A binder for this site on the DUF1934 domain-containing protein from Eubacteriales had to fit helices against a surface built mostly of strands, where greasy and aromatic side chains lie among charged and polar groups. The problem was to cover the former without leaving the latter short of partners.

The target sequence was MKEKRIIKVTGLQKPINEETHEIELVTEGTCYEKNENLYIVYEESEISGMEGTTTTLKLEGEDKVVLSRYGTSASQMVFQESKRVNSFYDTLYGQFKMELITHHLDIQVDQDTKRGHIEIHYDLNITGLMESSNKLKIQLM

The starting design, a 75-residue minibinder with three helices, was GYTFRQIKAILELAKGLGDLELAAEYRAAEILREVLEEIEGEESEEARELRREIREQLRKFEERERERRRSLRGQ

Computed backbone of the complex, before any changes:
Amino acid sequence: MKEKRIIKVTGLQKPINEETHEIELVTEGTCYEKNENLYIVYEESEISGMEGTTTTLKLEGEDKVVLSRYGTSASQMVFQESKRVNSFYDTLYGQFKMELITHHLDIQVDQDTKRGHIEIHYDLNITGLMESSNKLKIQLM
Amino acid sequence: GYTFRQIKAILELAKGLGDLELAAEYRAAEILREVLEEIEGEESEEARELRREIREQLRKFEERERERRRSLRGQ
Repeated sequence: MKEKRIIKVTGLQKPINEETHEIELVTEGTCYEKNENLYIVYEESEISGMEGTTTTLKLEGEDKVVLSRYGTSASQMVFQESKRVNSFYDTLYGQFKMELITHHLDIQVDQDTKRGHIEIHYDLNITGLMESSNKLKIQLM
Repeated sequence: GYTFRQIKAILELAKGLGDLELAAEYRAAEILREVLEEIEGEESEEARELRREIREQLRKFEERERERRRSLRGQ
């Protein structure tokens, strides 16, 4: 059963040797349970530059979050505490290697009400492009 | 300098970066601005098309940046 939720994402991203960037995103999405995993889905807006892309957050138990994008853009980030996860962003003209290290993951989402929050602290390295230290909070309301 | 293929790869990456990859989005925009300077004198059809695409991507990035700043000021 799909239920509508307001998704609020806030956070801080600090590139190495640069000032911190603040994040705030508020959007409407849907939530549902499948095979004991909670799914949170929203469409990217035209202004985001990713029009035609669906973003899905998959909560696996209390210890893993998978963020996937499908559509005109495709990518995946896997958050699992104390794990270094490698992924790639493929284009017709080359690929970018992404490394993600999750230092802290706290999932406080009620499976029945589908409300709560997720807190993630992680490092992101896109080879040849940038490294950042990040703190993210995702609220389901 | 960047090759045209590398520039196209960065453009494709930037189109898939959103608010959750903000630091990477800023870095890609920085590179794309540098690239515009590097290829400003190139007169091929490919270079003209590439400059157009870069300018459009930077316009979208700047629009999102203005919106984020308004939102963070408590608007």

All structures and effects on binding here are computed estimates, untested by experiment. In the starting model, helix 1 lay against the target's Y89, Y93 and F96. The following loop placed L20 against the target's L67 and L136, helix 2 touched the target's L129 and M130, and helix 3 reached its I47. Every substitution was made in the binder, on the best design so far, the incumbent.

The E21D+Y26L variant was compared with the starting design, and its predicted binding was far worse. The binder's E21, in the loop, had formed a salt bridge with the target's R69 and leaned on M77, while Y26 in helix 2 had rested on the target's H21. Both side chains became smaller, but the model settled on no reliable pose, so neither could be singled out.

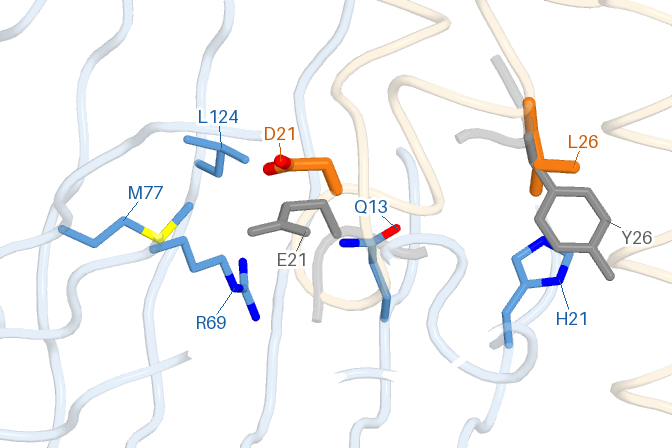
E21D+Y26L near the target's H21, R69 and M77, with old side chains in gray, new ones in orange and target residues in blue. Throughout, dashed lines are the polar contacts of just the one model drawn; some don't hold up in repeat predictions, and the text doesn't count them.

With E21D+S71L, the binder was expected to grip the target far less well. D21 touched the target's L124 but lost R69 and M77. In helix 3, S71 had only grazed the target's E24, whereas leucine lay against I47. Nearby contacts shifted, and the binder's K15 lost its backbone hydrogen bond to the target's S73. Either substitution could have caused the decline.

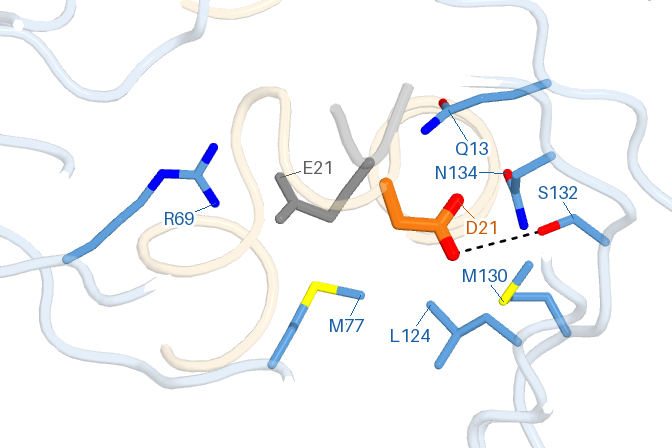
E21D with the target's R69, M77 and L124.

Next came E21D+L22M, modelled as a far looser binder than the incumbent. D21 again left the target's R69 and M77. At the start of helix 2, methionine kept leucine's contacts with the target's H21 and I23 and added E22, but the backbone hydrogen bond to Q13 disappeared. The binder's L20 also lost its hold on Q13 and L136, suggesting that the whole loop was less well seated.

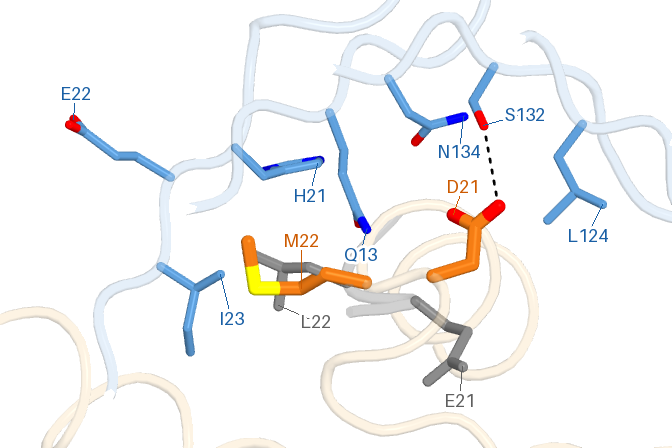
E21D+L22M with the target's Q13, H21, E22 and I23.

K8P+E12L was predicted to weaken binding severely. Both helix 1 residues had lain against the target's Y93, with E12 also touching T91, and the variant could not be placed with confidence. Proline inside a helix removes a backbone hydrogen bond, a plausible cause, though it was not tested apart from the leucine.

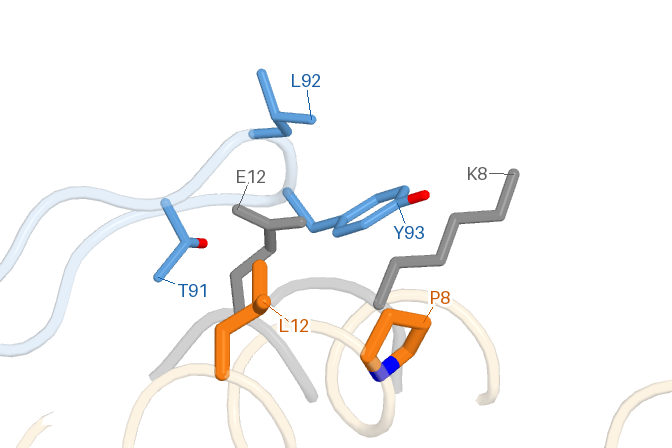
K8P+E12L beside the target's T91, L92 and Y93.

E12F was weighed against the incumbent, and its computed binding was worse. Phenylalanine kept the contact with the target's T91 and exchanged Y93 for L92, while the bond from the binder's K15 to S73 was lost. A rigid ring may suit this spot less well than a flexible polar chain, despite the hydrophobic neighbors.

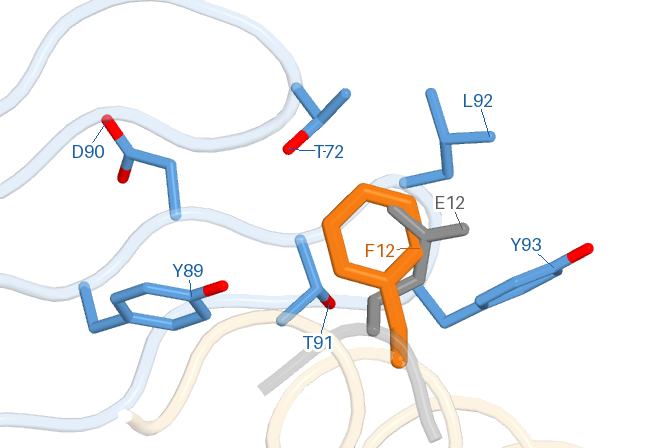
E12F with the target's T91, L92 and Y93.

With G18L+A24K, the predicted grip was much poorer. G18 in the loop had just brushed the target's M50, and A24 in helix 2 had sat against M130. No dependable pose emerged. Leucine may have restricted a turn that needed glycine, or lysine may have crowded a hydrophobic contact.

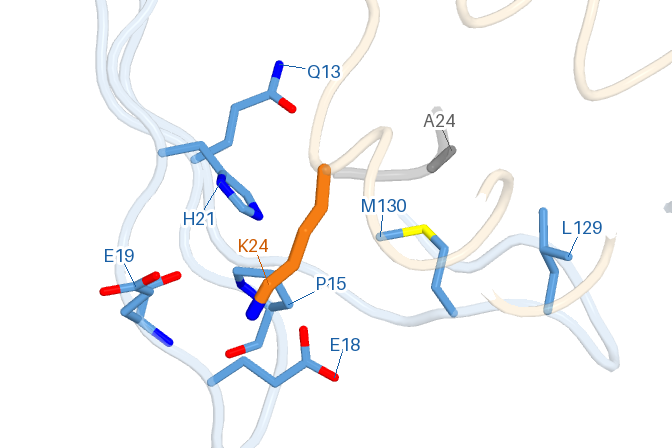
A24K, with the variant laid onto the earlier design's pose, near the target's P15, L129 and M130.

The K8L+R27L variant came out as a much looser binder in the calculation. K8 had touched the target's Y93, while R27 in helix 2 had lain along L129 and M130 and hydrogen-bonded to the L129 backbone. Leucine's side chain cannot make that bond, but with two substitutions and an uncertain pose, the cause remained open.

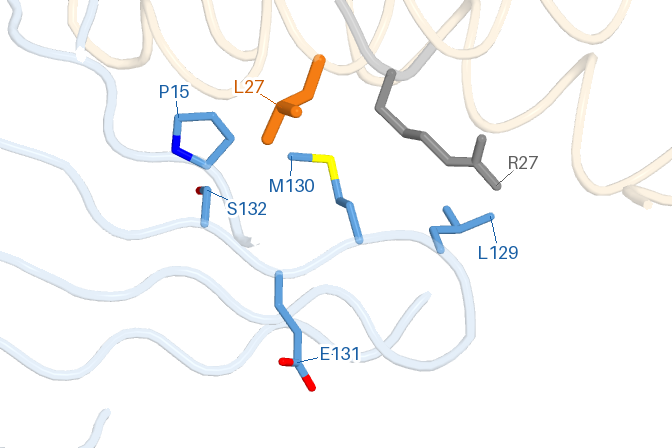
R27L near the target's L129 and M130.

D19P+S71A was predicted to strengthen binding, and it became the incumbent. In the loop, D19 had only skimmed the target's Q13, I23 and L25, whereas proline met V9 and made a backbone hydrogen bond to Q13. The binder's L17 and G18 gained backbone bonds to the target's R69 and S48, although helix 1 gave up some contact with Y93 and F96. A71, like the serine, hardly touched the target. Removing a charge from hydrophobic surroundings while stiffening the loop seems the likelier explanation, but proline was not tested alone.

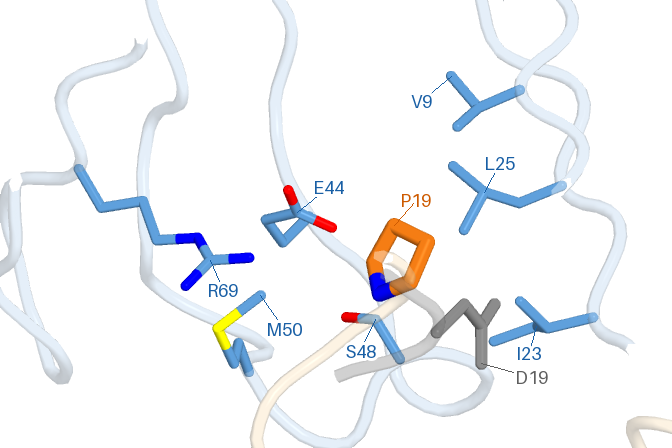
D19P with the target's V9, I23, L25 and S48.

E21Y was assessed against this new incumbent, and its predicted binding was equivalent. Glutamate had paired with the target's R69 and lain against M77 and L124. Tyrosine gave up R69 and M77, kept L124 and reached M98. Packing by the ring apparently made up for the salt bridge, but the substitution was not kept.

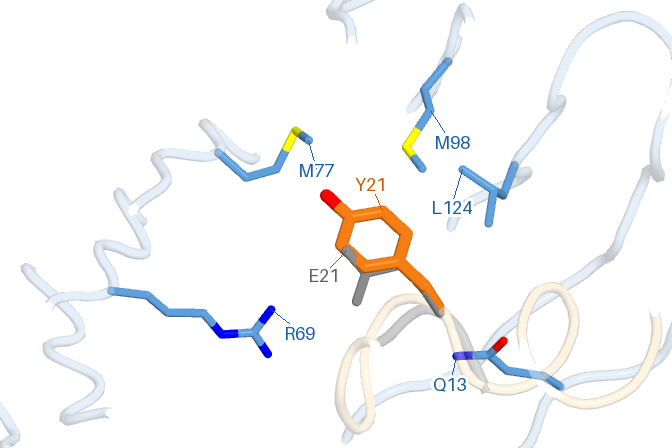
E21Y among the target's R69, M77, M98 and L124.

With L20F, the binder was predicted to grip better, and the substitution was carried forward. Leucine had occupied a hydrophobic pocket lined by the target's L67, M77, F79 and L136. Phenylalanine kept all of these, along with the backbone hydrogen bonds to Q13 and Y122, and extended to I138. The larger ring probably filled space that leucine had left empty.

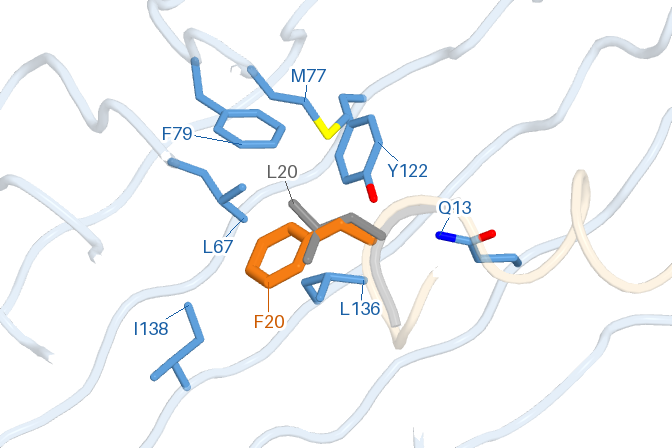
L20F among the target's L67, M77, F79, L136 and I138.

E30R gave a binder modelled to be about as tight as the incumbent. In helix 2, E30 had sat near the like charge of the target's E18. Arginine turned this into a salt bridge, and the binder's R27 paired with E18 too. Water may have competed well for these charges, leaving little net gain, and E30 stayed.

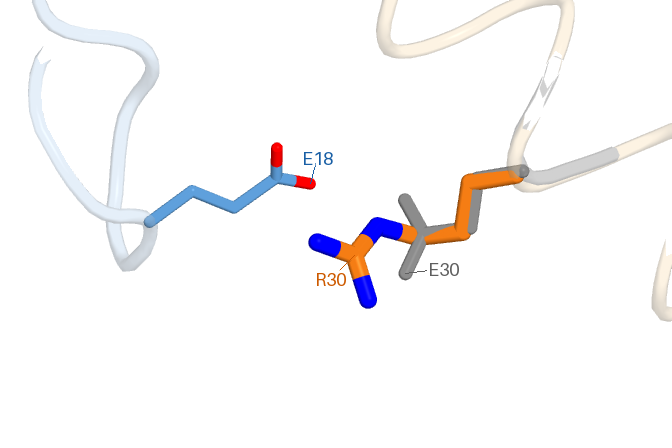
E30R beside the target's E18.

R5Y was predicted to leave binding essentially unchanged. Near the start of helix 1, tyrosine rested on the target's Y93 as arginine had, and the binder's A9 regained contact with that ring. An aromatic partner seemed to offer no advantage over arginine's long chain, so R5 remained.

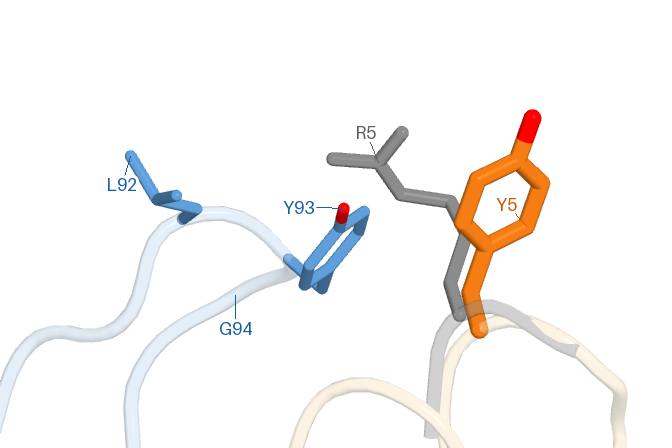
R5Y with the target's L92, Y93 and G94.

E21Y+R64L was set against the incumbent, and its expected binding was worse. Tyrosine again lost the salt bridge to the target's R69, this time touching M77, M98 and L124. In helix 3, leucine kept arginine's contacts with the target's I47 and G49, so the contacts offered little explanation. Removing a positive charge near the target's E46 may have hurt, but E21Y had been neutral only before F20 arrived next door, so R64L could not be blamed with certainty.

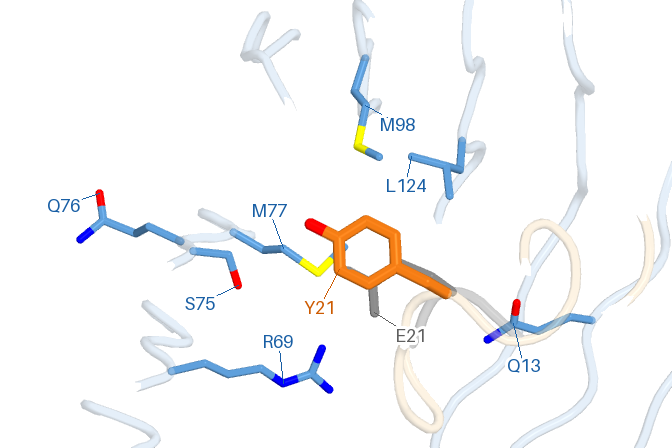
E21Y with the target's R69, M77, M98 and L124.

With E63K+E67L, the computed grip improved, and this variant became the incumbent. In helix 3, E63 had made no lasting contact, and E67 had sat close to the target's negatively charged E46. K63 now formed a salt bridge with E46, while the new leucine lay against E46 and I47. Helix 1 recovered contacts with the target's Y93 and F96, though the binder's L17 and G18 lost their backbone bonds and P19 left V9. Trading repulsion for attraction and packing could explain the gain, but the two substitutions' shares were not separated.

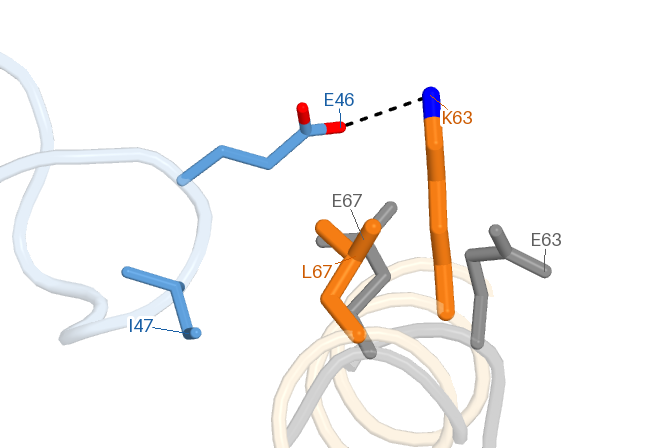
E63K+E67L beside the target's E46 and I47.

R5M produced a binder predicted to be about as tight as the incumbent, and was not adopted. Arginine in this model hydrogen-bonded to the backbone of the target's Y93, whereas methionine kept only the packing on that residue. Together with R5Y, this suggested that various large side chains could serve here and that the bond added little.

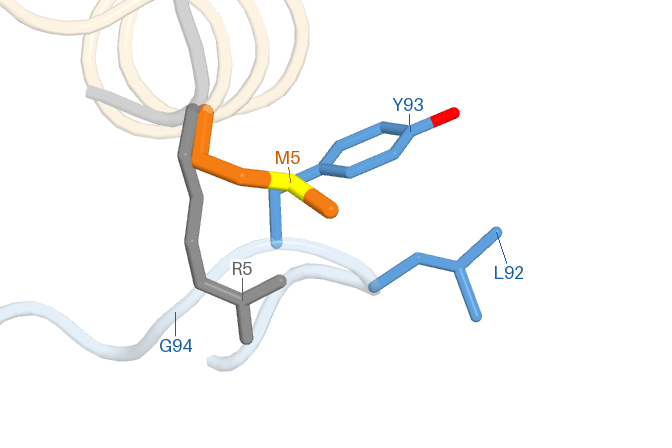
R5M with the target's L92, Y93 and G94.

E21D on its own was predicted to weaken binding. Aspartate preserved the salt bridge with the target's R69 but, being a methylene shorter, lost M77 and L124. Since tyrosine alone had held its ground without the salt bridge, reaching the hydrophobic surface appeared to matter more than charge alone. This may also have contributed to the earlier losses involving E21D.

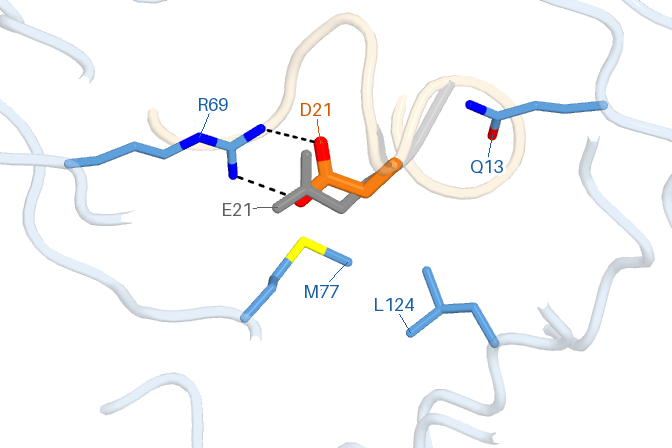
E21D with the target's R69, M77 and L124.

G16N+P19M was compared with the incumbent, and its modelled binding was about equal. At the end of helix 1, glycine had hardly engaged the target, whereas asparagine hydrogen-bonded to its S73. Methionine kept proline's contacts with the target's Q13, I23 and S48 and added V9, L25 and Y42. However, the binder's F20 lost its backbone bond to Q13, and L22 left the target's E22. Gains and losses may have cancelled, and the incumbent stood.

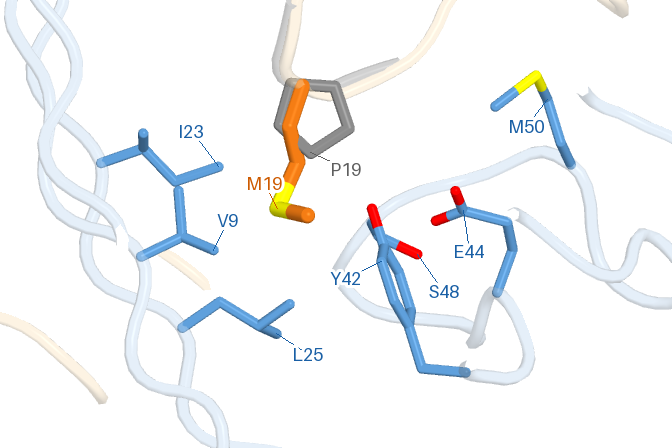
P19M among the target's V9, I23, L25, Y42 and S48.

The best design therefore carried D19P+L20F+E63K+E67L+S71A. It had a confidently modelled interface and was predicted to bind far better than the starting design.

Its sequence was GYTFRQIKAILELAKGLGPFELAAEYRAAEILREVLEEIEGEESEEARELRREIREQLRKFEKRERLRRRALRGQ

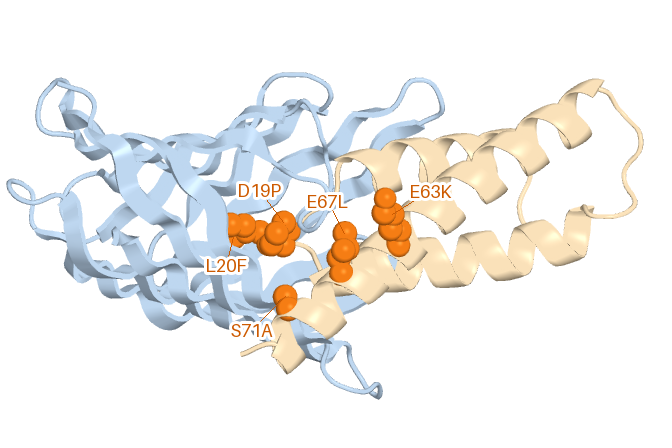
The whole final complex, with the target in pale blue, the binder in pale orange and side chains that differ from the start as orange spheres.

The predictions favored a binder anchored by the loop between its first two helices, with backbone hydrogen bonds to the target's Q13 and Y122. The clearest single gain came from phenylalanine at binder position 20, in the pocket formed by the target's L67, M77, F79, L136 and I138. Position 19 appeared to suit a nonpolar residue, either proline or, alongside N16, methionine. Position 21 needed enough reach to pack near the target's L124, which glutamate and tyrosine both supplied. On helix 3, the models favored lysine at 63 together with leucine at 67, facing the target's E46 and I47, with R64 retained and a small residue at 71.

Helix 1 covered the target's Y89, Y93 and F96, and helix 2 met its L129 and M130 through A24 and R27. Binder positions 5 and 30 tolerated the substitutions tried without predicted benefit. The models argued against aspartate at 21 and phenylalanine at 12. On the weaker evidence of paired substitutions, they also discouraged proline within helix 1, bulky replacements for G18 and A24, and the loss of Y26 or R27.